Mutational review of an antibody Fv against a glutaredoxin family protein

The target was a glutaredoxin family protein from Gammaproteobacteria: MAAAALQLFSRRGCHLCEDFERALQAWLEVHAPGLALEVIDIDGDEDLRKRYNADVPLLMLGDRLVLQYFFESDRMAQVVRQHV

The starting Fv, numbered sequentially along each chain, was: VH: EVQLQESGPSLVKPSQTLSLTCSVTGDSITRRLWSWIRKFPGNKLEYMGYIHSEENIYYHPSLKSRISITRDTSKNQYYLQLNSVTTEDTATYYCARDRGDYWGQGTSVTVSS VL: DIVLTQSPATLSVTPGDSVSLSCRASQSVDLNLHWYQQKSHESPRLLIKYTDLLASGIPSRFSGSGSGTDFTLSINSVETEDFGMYFCQQLYGSTSTFGGGTKLEIK

In silico complex, binder last:
């Protein structure tokens, strides 16, 4: 059974979200290819829309807030180091 | 190099609207978040809100009824409006990139009769 | 709101001393705690992000540690340009908040 996977809460048509996802996927491919990523469209669920509204993009690892709005490679490295 | 510069009045009367401008150079305001933060007498900092786009604006809940943050992308500027000010709004106002990685010089605003 | 309590309020030291400044959060903020320096008549400057990541251009004598609710900013061998105010900020809650600050002053 895999450990907790990354969850990127996102919204279609969100330029911040598109930029974040692109940077995150590129980083994971190089630095953590085995770490799973689930991209979650908050507009597909009314409860998610209410909860996350303007907070996207939001990157979580389990219950842990990793990054919000902008990708930061040093923060990602910090989180991956602690996870392993 | 990213630089931010606040401008606007240094004195505003109670019940009036405080209007400030942040001029940004070295980066485009169509990218990232652009914040307003203020520092009260006694060194207390308060995060007021940000704008990313007209559809992505955040306001501190305590200010939501009287704050407005807007932008003009053709001038690379964004703006703060704070309505119905009182003496408790006396502070140094800062604009900042994102939620604080680059700050403007700050502009001192006094609310007084 | 998450309340950040900084201590001490004032710390008087001689250049060359090593110091630690405390920031305590009213609830866990994980590692989403950042440190700023503000010298007299200047704007704040980001020193440390995410508890222990040194911001670009910041001297290595600055370091951060902690997690959850208890955080420390350390300055190894204080220099004369280090005197001023230090603030912590959390970005964990829906509303970002700052600590009340610690004034680092010359003895």
């Amino acid at each position: 059974m895999a450990a907790a996977a990354l969850q990127l809460f996102s919204r279609r048509g969100c330029h911040l979200c598109e930029d974040f996802e692109r940077a995150l996927q590129a980083w994971l491919e190089v630095h953590a290819p085995g770490l799973a990523l689930e991209v979650i469209d908050i507009d597909g669920d009314e409860d998610l829309r209410k909860r996350y509204n303007a907070d996207v993009p939001l990157l979580m690892l389990g219950d842990r807030l990793v990054l919000q709005y902008f990708f930061e490679s040093d923060r990602m490295a910090q989180v991956v180091r602690q996870h392993v | 190099e990213v630089q931010l510069q606040e401008s606007g009045p240094s004195l505003v009367k109670p019940s009036q609207t405080l209007s400030l401008t942040c001029s940004v150079t070295g980066d485009s305001i169509t990218r990232r978040l652009w914040s307003w933060i203020r520092k009260f007498p006694g060194n207390k900092l308060e995060y007021m809100g940000y704008i990313h786009s007209e559809e992505n604006i955040y306001y501190h809940p305590s200010l939501k009824s009287r704050i407005s943050i807007t932008r003009d992308t053709s001038k690379n500027q964004y703006y703060l409006q704070l309505n119905s000010v009182t003496t408790e709004d006396t502070a140094t106002y800062y604009c900042a990139r994102d939620r604080g990685d680059y700050w403007g010089q700050g502009t001192s605003v006094t609310v007084s009769s | 709101d998450i309340v950040l309590t900084q201590s001490p309020a004032t710390l008087s030291v001689t250049p060359g001393d090593s110091v630690s400044l405390s920031c305590r959060a009213s609830q866990s903020v994980d590692l989403n705690l950042h440190w700023y320096q503000q010298k007299s008549h200047e704007s704040p400057r980001l020193l440390i992000k995410y508890t222990d990541l040194l911001a670009s251009g910041i001297p290595s004598r600055f370091s951060g540690s902690g997690s959850g609710t208890d955080f420390t900013l350390s300055i190894n061998s204080v220099e004369t340009e280090d005197f001023g105010m230090y603030f912590c900020q959390q970005l964990y809650g829906s509303t970002s908040t700052f600590g009340g600050g610690t004034k680092l002053e010359i003895k």

All structures and binding effects described here were inferred by computation, not observed.

The first candidate combined H:p.Leu33Tyr, H:p.Asp98Gly, H:p.Arg99Tyr and L:p.Asp30Leu (H: and L: mark the binder's heavy and light chains; unprefixed residues are the target's). H:Leu33 had rested against Tyr69 and Phe70, and H:Asp98 against Phe70. H:Arg99 had touched Tyr69 and hydrogen-bonded to Gln68, while L:Asp30 formed a salt bridge with Arg64. This binder was predicted to bind far more weakly than the parent sequence, the best design so far. It had no reliable pose, and no single mutation could be blamed.

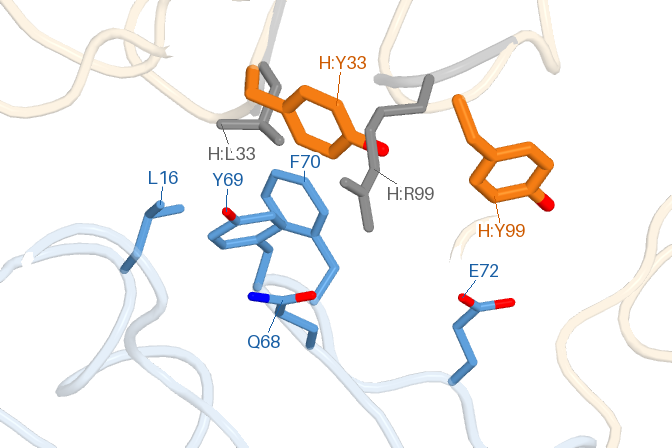
H:p.Leu33Tyr and H:p.Arg99Tyr on the parent's pose near Gln68, Tyr69 and Phe70, with old side chains gray, new ones orange and target residues blue. Here and below, any dashes link polar atoms that lie close in one sampled model; only those that persist from model to model count as bonds in the text.

Next came H:p.Arg32Tyr, H:p.Asn56Glu, L:p.Asp30Trp and L:p.Leu91Ser. H:Arg32 had lain against Phe70 and L:Asp30 had paired with Arg64, whereas H:Asn56 only grazed Leu16, Ala54 and Val56, and L:Leu91 grazed Leu65. Following these mutations, the modelled complex was much less stable. Its geometry was uncertain, though trading a small acid for a bulky indole beside Arg64 may have contributed.

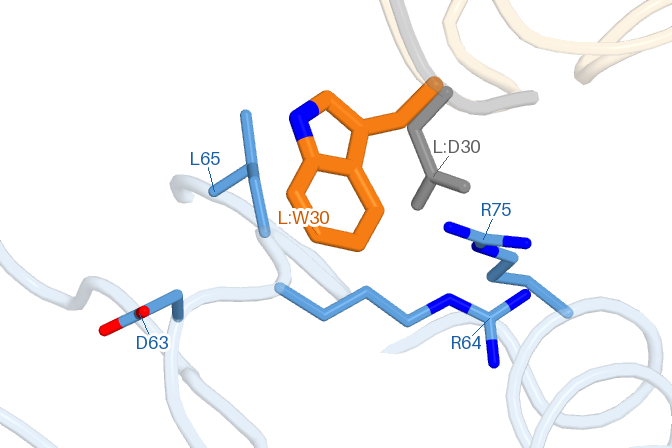
L:p.Asp30Trp on the parent's pose, near Asp63, Arg64, Leu65 and Arg75.

H:p.His52Arg replaced a CDR-H2 histidine that sat against Leu16. Relative to the parent sequence, predicted binding was essentially unchanged, and the mutation was not kept. The arginine still met Leu16, reached Tyr69 and hydrogen-bonded to the Val56 backbone. The cost of ordering a long, charged side chain may have offset these additions.

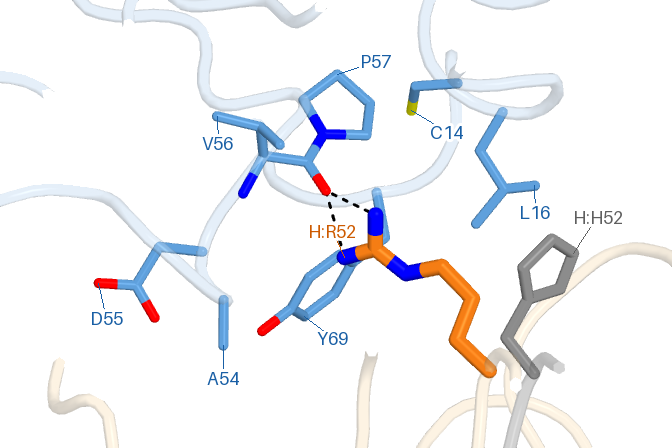
H:p.His52Arg with Leu16, Val56 and Tyr69.

L:p.Tyr50Arg altered a CDR-L2 tyrosine that lay against Leu67, Glu72 and Arg75, hydrogen-bonding to Glu72 and, through its backbone, to Gln78. The mutation was expected to weaken binding greatly. No dependable pose emerged. Arginine probably could not replace the ring's flat packing surface, and it would have brought positive charge close to Arg75.

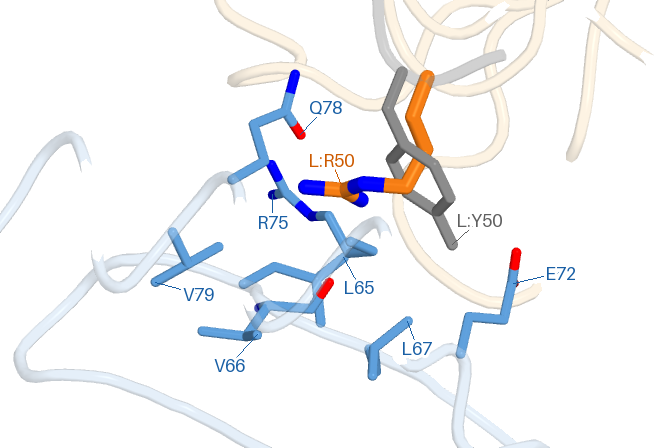
L:p.Tyr50Arg on the parent's pose, near Leu67, Glu72, Arg75 and Gln78.

Another candidate carried H:p.Arg32Trp, H:p.Tyr50Trp, H:p.Asp98Met and L:p.Lys49His. H:Arg32 and H:Asp98 had contacted Phe70, H:Tyr50 had touched and hydrogen-bonded to Tyr69, and the framework residue L:Lys49 had formed salt bridges with Glu72 and Asp74. In silico, affinity declined relative to the parent sequence. The pose was too uncertain to read, but a shorter, mostly neutral histidine would be a poor partner for those acids.

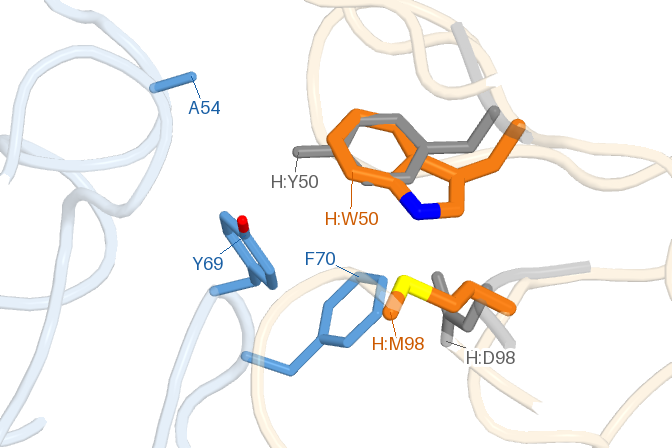
H:p.Tyr50Trp and H:p.Asp98Met with Ala54, Tyr69 and Phe70.

H:p.Arg32Phe, H:p.Leu33Pro, H:p.Asp98Asn and L:p.Asp30Leu together changed the heavy-chain residues surrounding Phe70 and the light-chain partner of Arg64. This binder was computed to bind much more weakly than the parent sequence. It too lacked a trustworthy pose. Proline may have distorted CDR-H1, although every candidate so far that removed L:Asp30 had also fared badly.

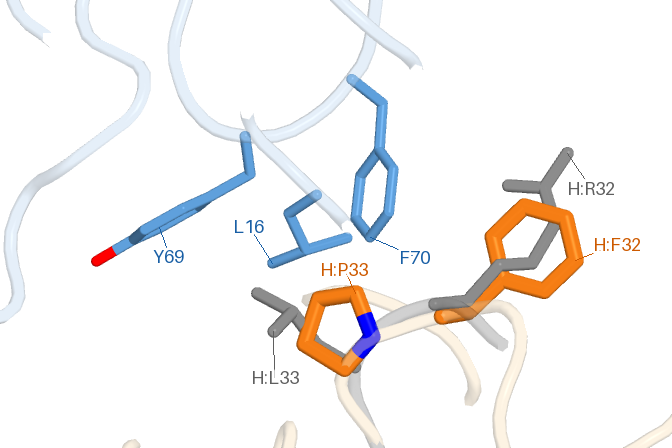
H:p.Leu33Pro and H:p.Arg32Phe on the parent's pose, near Leu16, Tyr69 and Phe70.

L:p.Leu31Glu changed a CDR-L1 leucine that only brushed Arg64, Arg75, Gln78 and Gln82. Following this mutation, the predicted complex was far more stable, and the candidate became the parent sequence. The glutamate formed salt bridges with Arg64 and Arg75. L:Asp30 exchanged its Arg64 salt bridge for a hydrogen bond to the Leu65 backbone, L:Ser94 gained one to Asp55, and H:Arg99 lost its bond to Gln68. The gain plausibly came both from adding an acid and from removing a hydrophobic side chain from polar surroundings.

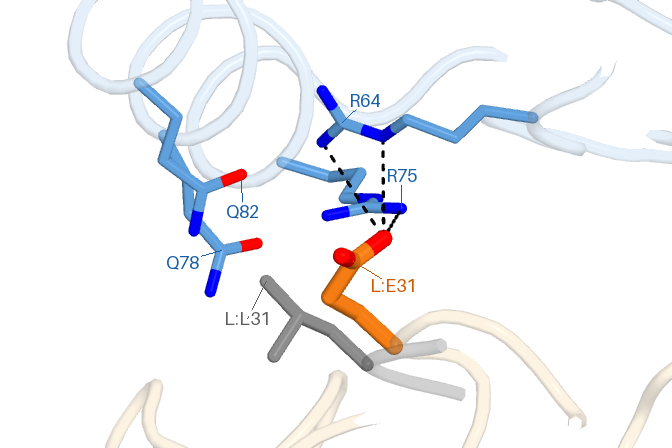
L:p.Leu31Glu with Arg64, Arg75, Gln78 and Gln82.

H:p.His52Phe put a nonpolar ring in place of the histidine touching Leu16. Against the new parent sequence, predicted binding deteriorated. Phenylalanine kept the Leu16 contact, but L:Tyr50 lost touch with Leu67. Since arginine had been tolerated, this position seemed to prefer a side chain capable of hydrogen bonding.

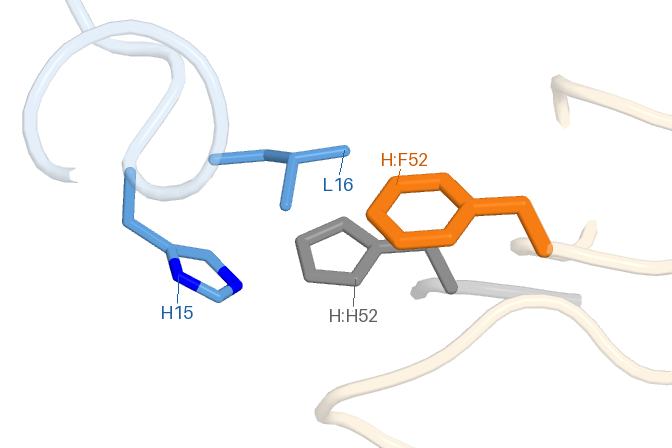
H:p.His52Phe with His15 and Leu16.

H:p.Arg32Lys was paired with L:p.Asp30Ala. The arginine had contacted Phe70, while the aspartate lay against Arg64 and bonded to the Leu65 backbone. The pair was expected to weaken binding. Lysine still reached Phe70, but alanine made no lasting contact, H:Tyr50 no longer packed against Tyr69, and the bond from L:Ser94 to Asp55 disappeared. Losing the aspartate was the likelier cause.

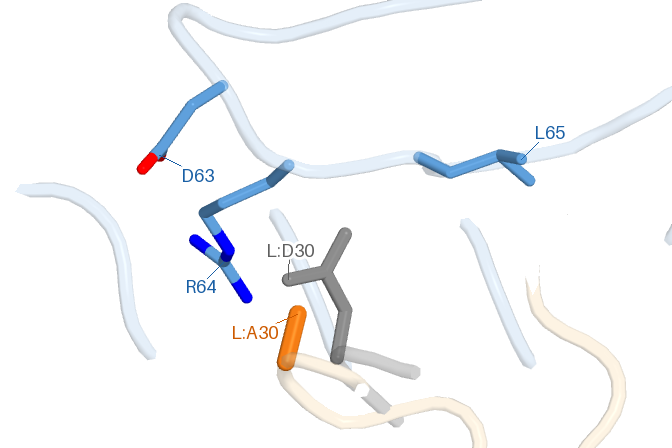
L:p.Asp30Ala with Asp63, Arg64 and Leu65.

The next candidate joined H:p.Arg32Met, H:p.Arg99Pro, L:p.Tyr50Trp and L:p.Leu53Ile. The arginines had touched Phe70 and Tyr69 respectively, L:Tyr50 had engaged Leu67, Glu72, Arg75 and Gln78, and L:Leu53 had covered Asp74, Arg75 and Gln78. In silico, affinity fell far below that of the parent sequence. Methionine retained Phe70, and tryptophan kept the hydrogen bonds but stopped packing against Glu72. Proline left Tyr69, isoleucine left Arg75, and L:Asn32 lost a bond to the Leu65 backbone. These losses may have accumulated across both chains.

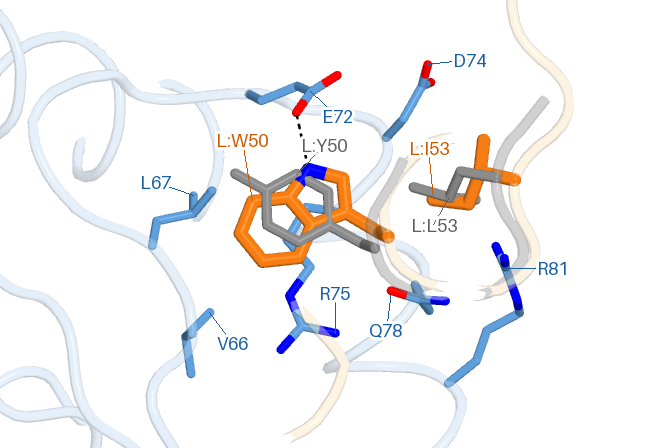
L:p.Tyr50Trp and L:p.Leu53Ile with Leu67, Glu72, Asp74, Arg75 and Gln78.

H:p.Glu55Gly and L:p.Gly93Ser changed a glutamate with no persistent target contact and a glycine that skimmed Leu65 and Gln68. This binder was predicted to bind about as strongly as the parent sequence and was not kept. Neither new residue engaged the target. H:Arg31 gained a salt bridge with Asp19 and H:His52 reached Tyr69 and the Val56 backbone, while L:Asp30 released Arg64 and Leu65 and L:Tyr50 packed less against Glu72. Gains and losses apparently cancelled.

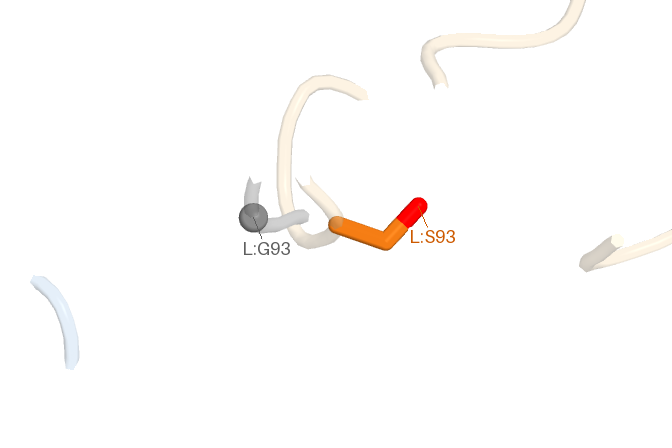
L:p.Gly93Ser with the old binder laid onto the new pose and no target residue close enough to draw.

L:p.Thr95Ser trimmed a CDR-L3 residue that had no steady hold on the target. Following the mutation, the modelled complex was about equally stable, so the parent sequence stayed. Serine likewise made no lasting contact, and a new hydrogen bond from L:Ser94 to Tyr69 brought no evident benefit.

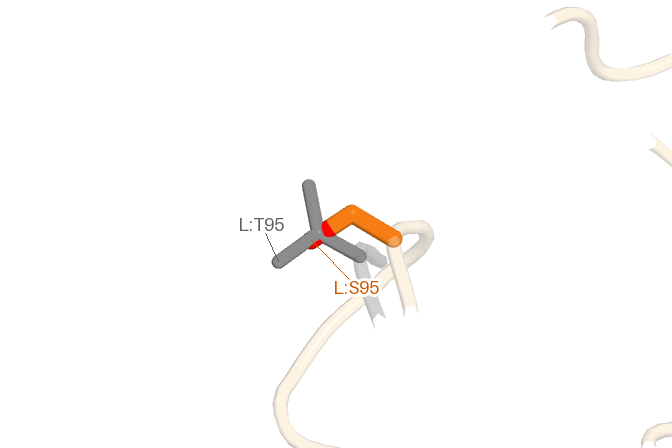
L:p.Thr95Ser, with no target residue near enough to be shown.

H:p.Asn56Tyr came with L:p.Gly93Pro. The asparagine had made only glancing contact with Leu16 and Ala54, as had the glycine with Leu65 and Gln68. Relative to the parent sequence, predicted binding improved, and both mutations were carried forward. Tyrosine settled against Leu16, proline merely brushed Gln68, and L:Asp30 lost its bond to the Leu65 backbone. Covering a hydrophobic leucine with a ring offered one explanation and stiffening CDR-L3 another; neither mutation was tested alone.

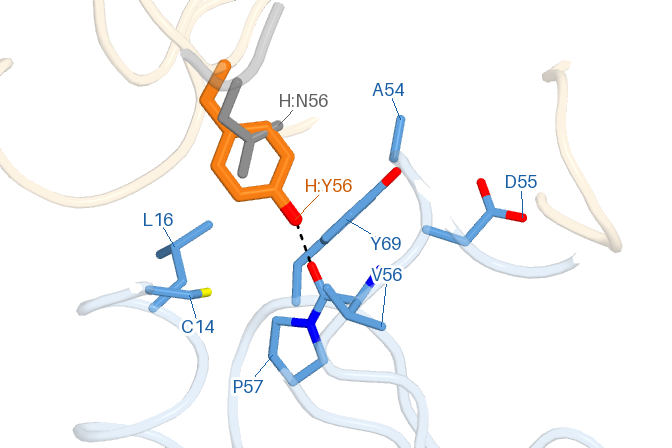
H:p.Asn56Tyr with Leu16, Ala54 and Val56.

H:p.Arg32Lys was then tried by itself, changing the arginine beside Phe70. It was expected to leave binding much as it was, and was not adopted. Lysine preserved the contact, suggesting that either long basic side chain would serve. This also pointed to L:p.Asp30Ala as the damaging half of the earlier pair, although the parent sequence had since changed.

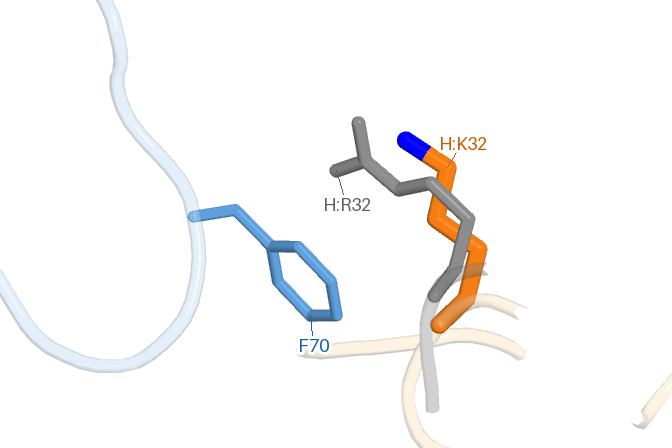
H:p.Arg32Lys with Phe70.

A further candidate combined H:p.Thr30Met, L:p.Asp52His, L:p.Leu53Arg and L:p.Tyr92Trp. H:Thr30 had no regular contact, L:Asp52 hydrogen-bonded to Gln78, L:Leu53 covered Asp74, Arg75 and Gln78, and L:Tyr92 grazed Asp63 and Leu65. In silico, affinity declined sharply relative to the parent sequence. Methionine stayed clear of the target, tryptophan met Leu65, and L:Asp30 regained its Arg64 salt bridge. Histidine, however, scarcely reached Gln78, and arginine abandoned the leucine's contacts to pair with Glu72. L:Tyr50 lost Glu72 and L:Lys49 lost Asp74, so the new salt bridge may have disrupted a better network.

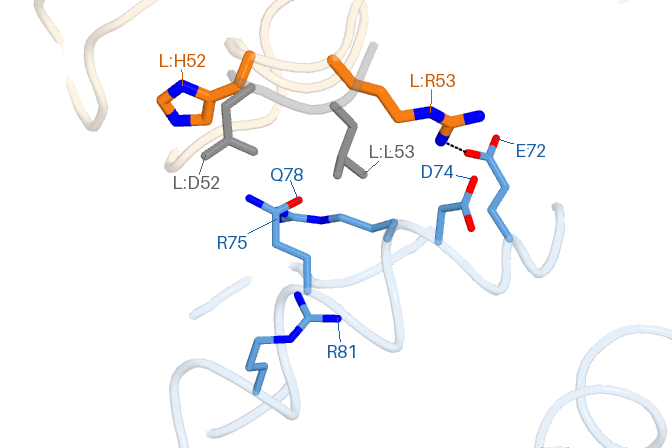
L:p.Leu53Arg and L:p.Asp52His with Glu72, Asp74, Arg75 and Gln78.

H:p.Asp98Lys reversed the charge of the CDR-H3 residue lying against Phe70. This binder was predicted to bind more weakly than the parent sequence. Lysine lost Phe70 and only skimmed Tyr69. The short acid probably fitted better here, especially next to the positively charged H:Arg99.

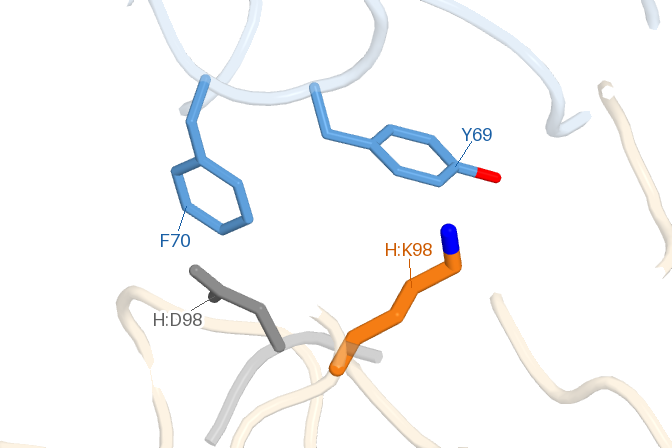
H:p.Asp98Lys with Tyr69 and Phe70.

H:p.Tyr50Arg, H:p.His52Arg, L:p.Glu31Gly and L:p.Pro93Gly were made together. H:Tyr50 had touched and hydrogen-bonded to Tyr69, H:His52 had contacted Leu16, L:Glu31 had bridged Arg64 and Arg75, and L:Pro93 had brushed Gln68. Following these mutations, the computed complex was more stable, and the candidate became the parent sequence. H:Arg50 kept the hydrogen bond to Tyr69, H:Arg52 held Leu16 and bonded to the Val56 backbone, and H:Tyr56 gained contact with Ala54. Both glycines were largely disengaged, but L:Asp30 bonded to the Leu65 backbone and, through its own backbone, to Arg75. The glutamate's salt bridges were thus dispensable in this setting, perhaps because glycine let CDR-L1 settle differently. No mutation could take sole credit, and H:p.His52Arg alone had earlier been neutral.

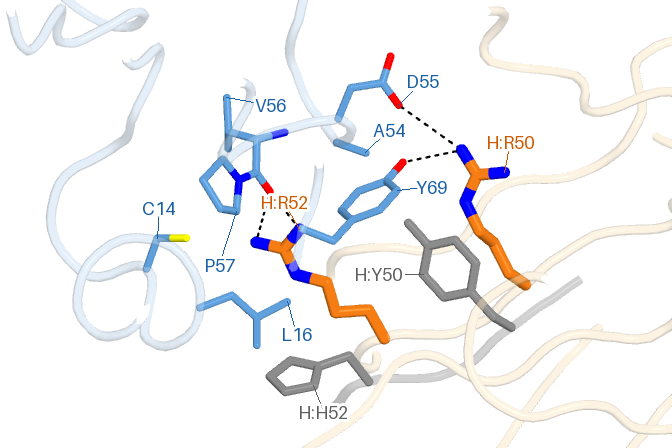
H:p.His52Arg and H:p.Tyr50Arg with Leu16, Ala54, Val56 and Tyr69.

That candidate was the best overall, with a confidently modelled interface and far stronger predicted binding than the start. Its net mutations were H:p.Tyr50Arg, H:p.His52Arg, H:p.Asn56Tyr and L:p.Leu31Gly.

Its sequence was: VH: EVQLQESGPSLVKPSQTLSLTCSVTGDSITRRLWSWIRKFPGNKLEYMGRIRSEEYIYYHPSLKSRISITRDTSKNQYYLQLNSVTTEDTATYYCARDRGDYWGQGTSVTVSS VL: DIVLTQSPATLSVTPGDSVSLSCRASQSVDGNLHWYQQKSHESPRLLIKYTDLLASGIPSRFSGSGSGTDFTLSINSVETEDFGMYFCQQLYGSTSTFGGGTKLEIK

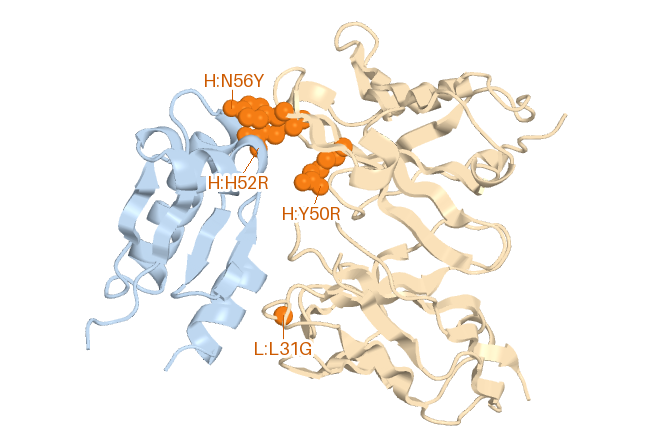
The whole final complex, with the target pale blue, the binder pale orange and side chains that differ from the start as orange spheres.

Along the target's Leu67 to Gln78 surface, the predictions favored keeping aromatic L:Tyr50, with L:Lys49 pairing with Glu72 and Asp74, L:Asp52 bonding to Gln78 and L:Leu53 supplying aliphatic cover. Near Arg64, Leu65 and Arg75, they favored the small acid L:Asp30, followed by glutamate or, in the final combination, glycine instead of leucine.

Around Tyr69 and Phe70, they favored retaining H:Leu33, H:Asp98 and H:Arg99, with H:Arg32 or H:Lys32 and a hydrogen-bonding partner for Tyr69 such as H:Tyr50 or H:Arg50. Near Leu16 and Ala54, they favored polar H:His52 or H:Arg52 and the ring of H:Tyr56, which also hydrogen-bonded to Arg11 in the final model.

The clearest mutations to avoid were L:p.Tyr50Arg, H:p.Asp98Lys and H:p.His52Phe, each predicted to be harmful on its own. Nonpolar replacements for L:Asp30, prolines in place of H:Leu33 or H:Arg99, and L:p.Leu53Arg appeared only in unfavorable combinations, so the case against them was less direct.